Biochemist: The target is a chagasin family peptidase inhibitor I42 from Nocardioides: MSSTRPRVHVVEDPAAGQVVELSAGSQLELRFRRRFSGGTWQVSGRPGHLVPLVEDSHEITFLVFSGPGEGHEAPLRLVRRRDTQGDPYEVRELRVVCAG

The starting nanobody, numbered sequentially along its chain, is: QVQLQESGGGLVQAGDSLRLSCAASGRDLSSDAMGWFRQAPGKEREFVAASARSTYYADSVKGRFTISRNNAKNTVYLQMNSLKPEDTAVYYCVAFVREYDPSRGRPATFDYWGQGTQVTVSS

Structure prediction before any mutation:
Amino acid sequence: MSSTRPRVHVVEDPAAGQVVELSAGSQLELRFRRRFSGGTWQVSGRPGHLVPLVEDSHEITFLVFSGPGEGHEAPLRLVRRRDTQGDPYEVRELRVVCAG
Amino acid sequence: QVQLQESGGGLVQAGDSLRLSCAASGRDLSSDAMGWFRQAPGKEREFVAASARSTYYADSVKGRFTISRNNAKNTVYLQMNSLKPEDTAVYYCVAFVREYDPSRGRPATFDYWGQGTQVTVSS
């Protein structure tokens, strides 16, 4: 059985407060530019229907699924840290809206 | 190219345990996310568990289900404990494979699905 090509919603350098409209069964791909100060973006909070599939220094990719909706209203919270145990020095929250 | 085969489903009583297996063939998936979804009759398919960089679970199964993998056997498992009638569903294995996407000129994540295995939990 061949796979179908996934529907991917790409967001470059997501802005604080940005609204992202997604469809069930799609993927959300966040891309981050490299910065001289270092640090990596990490997920610190997420709506329950977003499952991280890839978490790299430049990219976080989520599966977007439909299901019983705990946390559907929770923001997608991204933090930037110099190391995995440090305090974040930048925070961005996105609002995720699932159409359909 | 990638084929997934689930096994281990069946009819059990509430409170019982089952272990589902999903054997992958066609490619070594040790670096790719794999997971489980389920679909009850008349309902939408829902996420159950995923093994990626970390493990992730739906709230309804946390503490009862455990996803694990044996990369040498190219196989992912779902240990299901304390089963409830609400867990009755067809369980699907899925692999999220990073492949070069010529239309985008870069890697993308493609999903491959098994045929499903029935789990029925009687009260």

Where do they meet?

Structural biologist: Mostly on the target's strands. Binder F37, F47, Y56 and F96 cover a hydrophobic patch formed by target V51, P52, L53, L63 and F65. CDR3 also reaches the target's N-terminus, Q27 and the charged E29, R31 and E59. All structures and binding effects here are computed and may be mistaken.

Biochemist: What happens with A52R in CDR2, plus F110I and D111E in CDR3?

Structural biologist: Predicted affinity increases, and this becomes the parent sequence. Where alanine hardly reached, R52 lies against target L53 and hydrogen-bonds to its backbone. I110 gives up phenylalanine's contact with target R5. The longer E111 hydrogen-bonds to target Q27, rests on P6 and pairs backbones with T4, all beyond aspartate's glancing contacts. The credit cannot be divided.

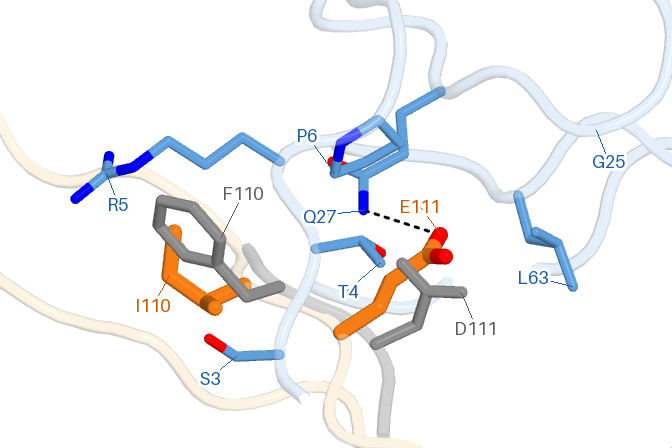
D111E and F110I near target T4, R5, P6 and Q27, with old side chains gray, new ones orange and target residues blue. These views use one predicted model apiece and draw its polar contacts as dashes; the description keeps to bonds found in a majority of the models.

Biochemist: And D28T in CDR1 with T109V in CDR3?

Structural biologist: The pair is predicted to be helpful and joins the parent sequence. Neither residue at binder position 28 touches the target steadily. V109 keeps threonine's backbone hydrogen bond to target Q27 and adds contact with L53, plausibly because a methyl suits that leucine better than a hydroxyl. Binder R52 trades its hydrogen bond for a salt bridge to target E55.

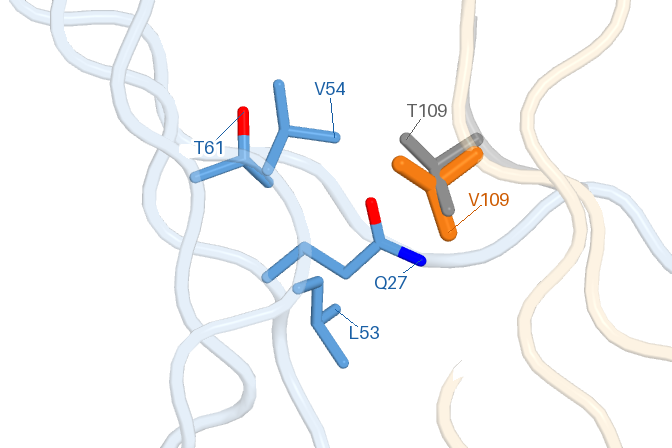
T109V beside target Q27, L53, V54 and T61.

Biochemist: What about R52D, Y56L and R106Y?

Structural biologist: They are predicted to weaken binding greatly. No reliable pose emerges, so only the old contacts offer clues. Binder R52 paired with target E55, which aspartate might repel; Y56 covered target R46, V51 and P52; and R106 bridged to target E29 and E59.

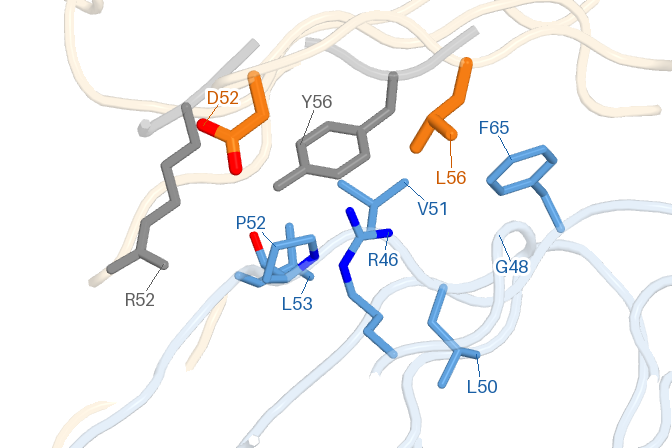
Y56L and R52D with target R46, V51, P52 and L53.

Biochemist: Suppose the step is R52A with V109L?

Structural biologist: Predicted affinity is essentially unchanged, and the parent sequence stays. A52 still touches target L53 but cannot pair with E55. L109 keeps the backbone bond to target Q27 and spreads across L53, V54 and T61. Either the salt bridge matters little or the added packing offsets its loss.

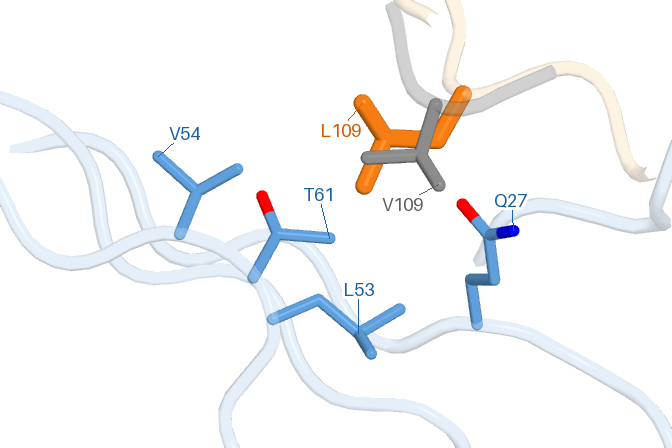
V109L among target Q27, L53, V54 and T61.

Biochemist: How do F96Y and E111F, both in CDR3, fare?

Structural biologist: This design is far inferior by the score, and its placement is uncertain. In the parent sequence, F96 sits on target L53 and L63, while E111 hydrogen-bonds to Q27. Phenylalanine's side chain cannot make that bond, but this step alone cannot assign blame.

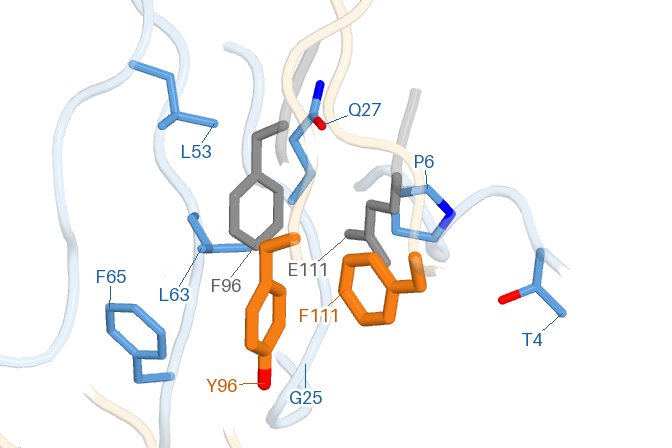
E111F and F96Y with target P6, Q27, L53 and L63.

Biochemist: Within CDR2, what do A50V and Y56L do?

Structural biologist: Predicted affinity decreases sharply. V50 touches target V51 as alanine did. L56 retains target R46 and P52 but loses V51, and binder R52 leaves target L53 and E55. Leucine may cover too little of the surface, or valine may displace its neighbours.

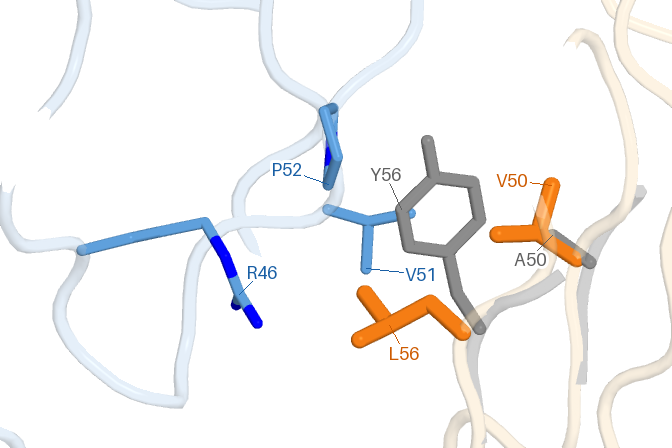
Y56L and A50V by target R46, V51 and P52, with the old binder superimposed on the new pose.

Biochemist: And A33S in CDR1, with R52S and R106G?

Structural biologist: They are predicted to be harmful. S33, closer than alanine was, hydrogen-bonds to the backbone of target L53, and S52 to that of P52. However, the bridge to target E55 goes, and G106 loses arginine's contacts with target E29, R31 and E59. The new bonds apparently do not compensate.

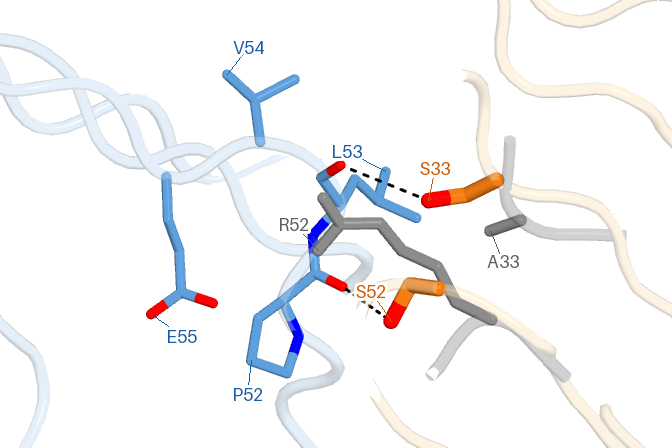
R52S and A33S along target P52, L53, V54 and E55.

Biochemist: What comes of R53Y in CDR2 with E111D?

Structural biologist: Predicted affinity decreases steeply. Binder R53 formed a salt bridge with target E55, whereas tyrosine finds no stable partner. D111 still touches target P6 but loses the bonds to T4 and Q27. The charge at 111 is unchanged, so reach may matter there.

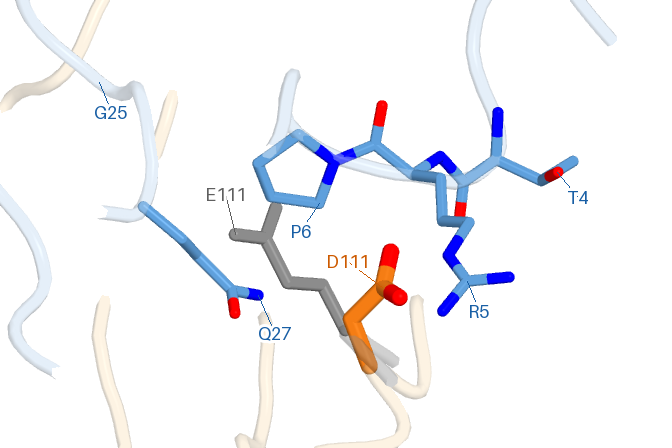
E111D near target T4, P6 and Q27.

Biochemist: How about R52N, V109H and E111Y?

Structural biologist: The result is inferior by the score. N52 exchanges the bridge to target E55 for a bond to the P52 backbone. H109 extends onto target V54 and T61, while Y111 lies on P6, Q27 and L63 and bonds to the G25 backbone instead of Q27. Binder R98 loses target V54 and D56. Those lost charge pairs may outweigh the added packing.

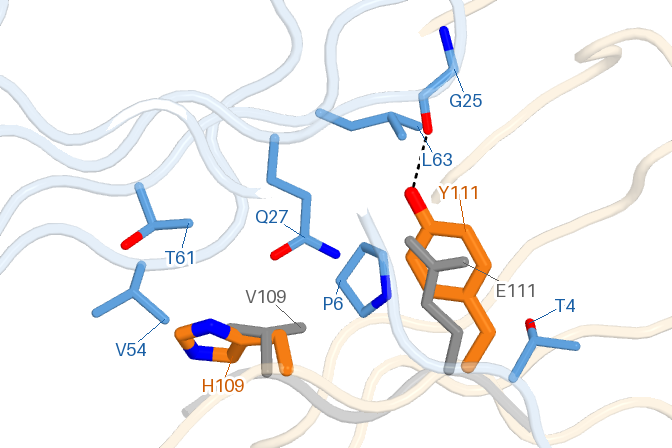
E111Y and V109H with target G25, Q27, V54, T61 and L63.

Biochemist: What do the small polar replacements I110T and E111S give?

Structural biologist: They are predicted to weaken binding substantially. T110 gains a hydrogen bond to target R5 where isoleucine only grazed the N-terminus. S111 keeps the backbone pairing with target T4 but loses P6 and Q27, suggesting that the side chain at 111 matters too.

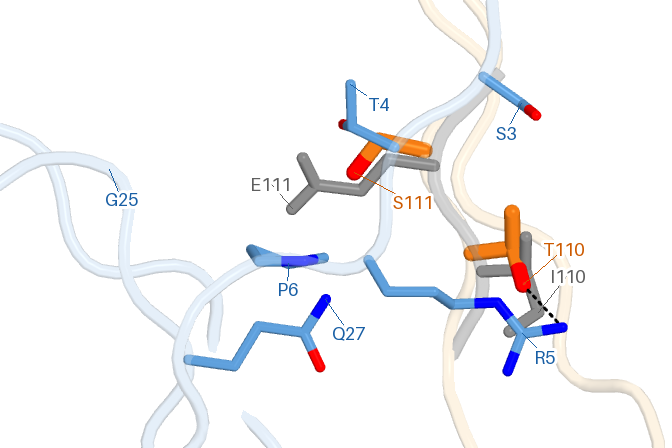
E111S and I110T beside target T4, R5, P6 and Q27.

Biochemist: And R52L, V109L and E111D together?

Structural biologist: This step is predicted to be very harmful. L52 keeps target L53 but not E55. L109 reaches target V54 and T61 but loses its bond to Q27, and D111 swaps target T4, P6 and Q27 for a backbone bond with S3. Since V109L was tolerated alongside R52A, I suspect the shortened 111 most.

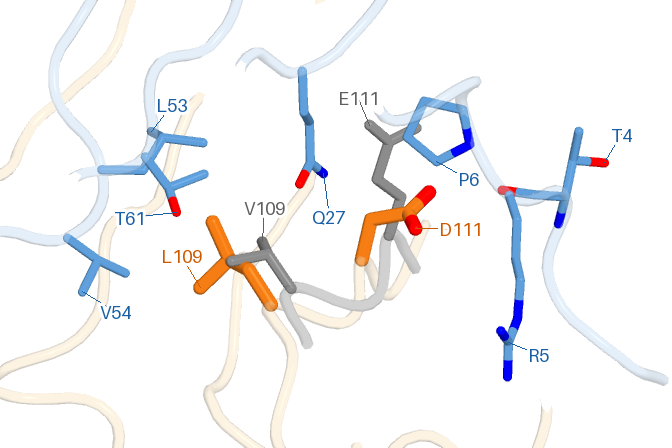
V109L and E111D with target T4, P6, Q27, L53 and V54.

Biochemist: What is the effect of R106Q with V109F?

Structural biologist: Predicted affinity decreases by a wide margin. Q106 hydrogen-bonds to target R31, relieving a pairing of like charges, but forfeits the bridges to E29 and E59. F109 covers target L53, V54 and T61, while binder F47, A50 and R52 each lose a contact with the hydrophobic patch. Lost charge or excess bulk could be responsible.

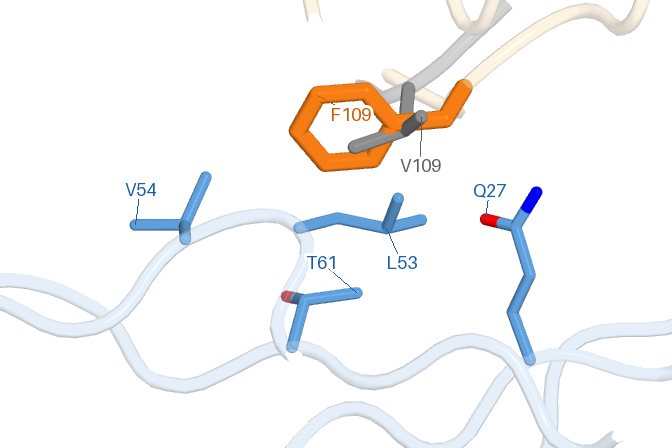
V109F against target Q27, L53, V54 and T61.

Biochemist: What about R52A and Y56V, with R98K in CDR3?

Structural biologist: They are predicted to weaken binding. A52 loses target L53 and E55, and V56 keeps only V51 of tyrosine's partners. K98 holds target D56 but lets go of V54 and E59. With R52A tolerated in another combination, the other replacements seem likelier causes.

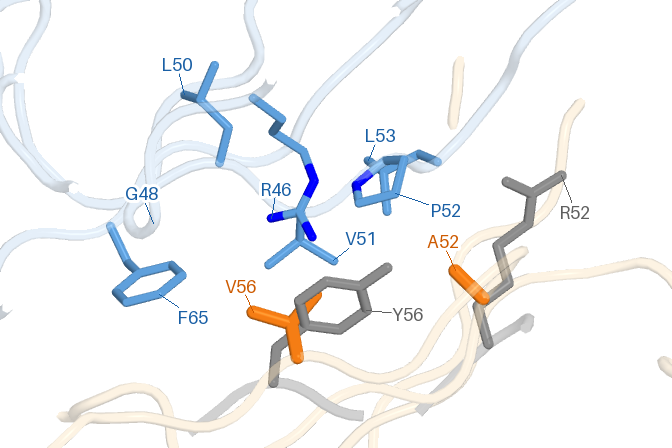
Y56V and R52A near target R46, V51, P52 and L53.

Biochemist: And F96R with R106T?

Structural biologist: The design is markedly inferior by the score, with no trustworthy pose to inspect. Arginine at 96 would put a charge where phenylalanine met target L53 and L63, and threonine at 106 cannot form the bridges to target E29 and E59. Either could be costly.

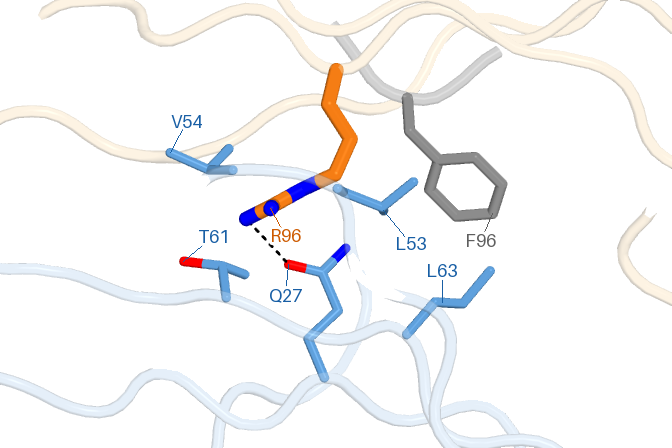
F96R with target Q27, L53, T61 and L63.

Biochemist: How does R52K fare with Y112I in CDR3?

Structural biologist: The pair is predicted to be harmless, without any clear gain, so the parent sequence stands. K52 bonds to the backbone of target L53 instead of pairing with E55. I112 only brushes target S3, on which tyrosine rested. Neither old contact appears essential.

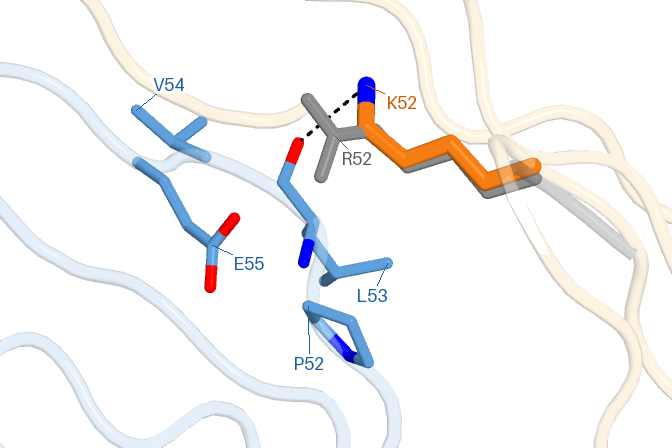
R52K beside target P52, L53, V54 and E55.

Biochemist: What happens with A33T and F96Y?

Structural biologist: Predicted affinity increases, and both are kept. Alanine hardly touched target L53, whereas T33 presses against it and hydrogen-bonds to the P52 backbone, a plausible fit for a side chain with both methyl and hydroxyl. Y96 retains phenylalanine's contacts with target L53 and L63. That points to E111F as the earlier problem, although T33 might be compensating for the tyrosine.

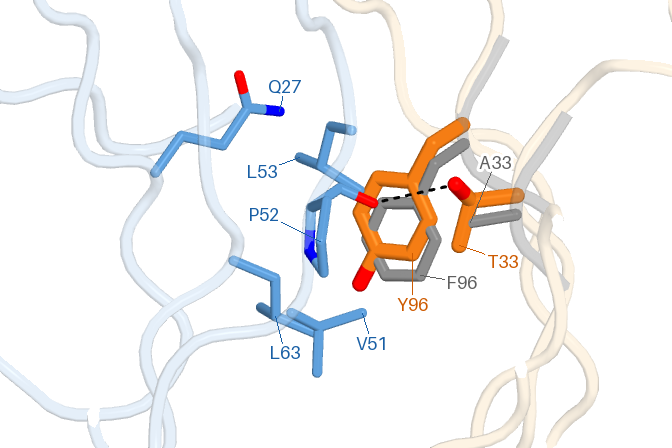
F96Y and A33T with target P52, L53 and L63.

Biochemist: Which design is best overall?

Structural biologist: That one, far superior to the start by the score, with a confidently modelled interface. It carries D28T, A33T, A52R, F96Y, T109V, F110I and D111E: QVQLQESGGGLVQAGDSLRLSCAASGRTLSSDTMGWFRQAPGKEREFVAASRRSTYYADSVKGRFTISRNNAKNTVYLQMNSLKPEDTAVYYCVAYVREYDPSRGRPAVIEYWGQGTQVTVSS

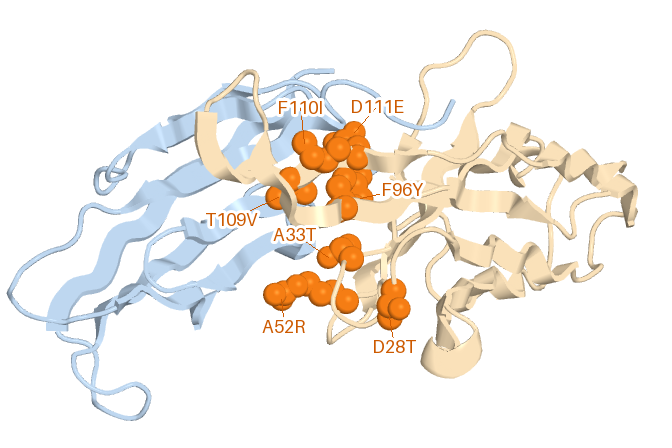
The final complex, with target pale blue, binder pale orange and side chains that differ from the start as orange spheres.

Biochemist: So what does this target want from a binder?

Structural biologist: Replacements always came in groups, so individual preferences are inferred. The predictions favor aromatic cover for the target's hydrophobic patch, from binder F37, F47, Y56 and phenylalanine or tyrosine at 96. Beside target L53, they favor modest side chains, T33 and V109, whose hydrogen bonds reach the target's P52 backbone and Q27 respectively.

Around that patch, they favor binder R98 facing target D56 and E59, R104 and R106 facing target E29, and E111, long enough to reach target P6 and Q27. Binder positions 52 and 112 appear more forgiving.

They argue against shortening or otherwise replacing E111, exchanging Y56 for an aliphatic residue, or removing R106, since every design that did so scored lower. A charge at 96, an acid at 52, a ring at 109 and the loss of R53 also look risky, on thinner evidence.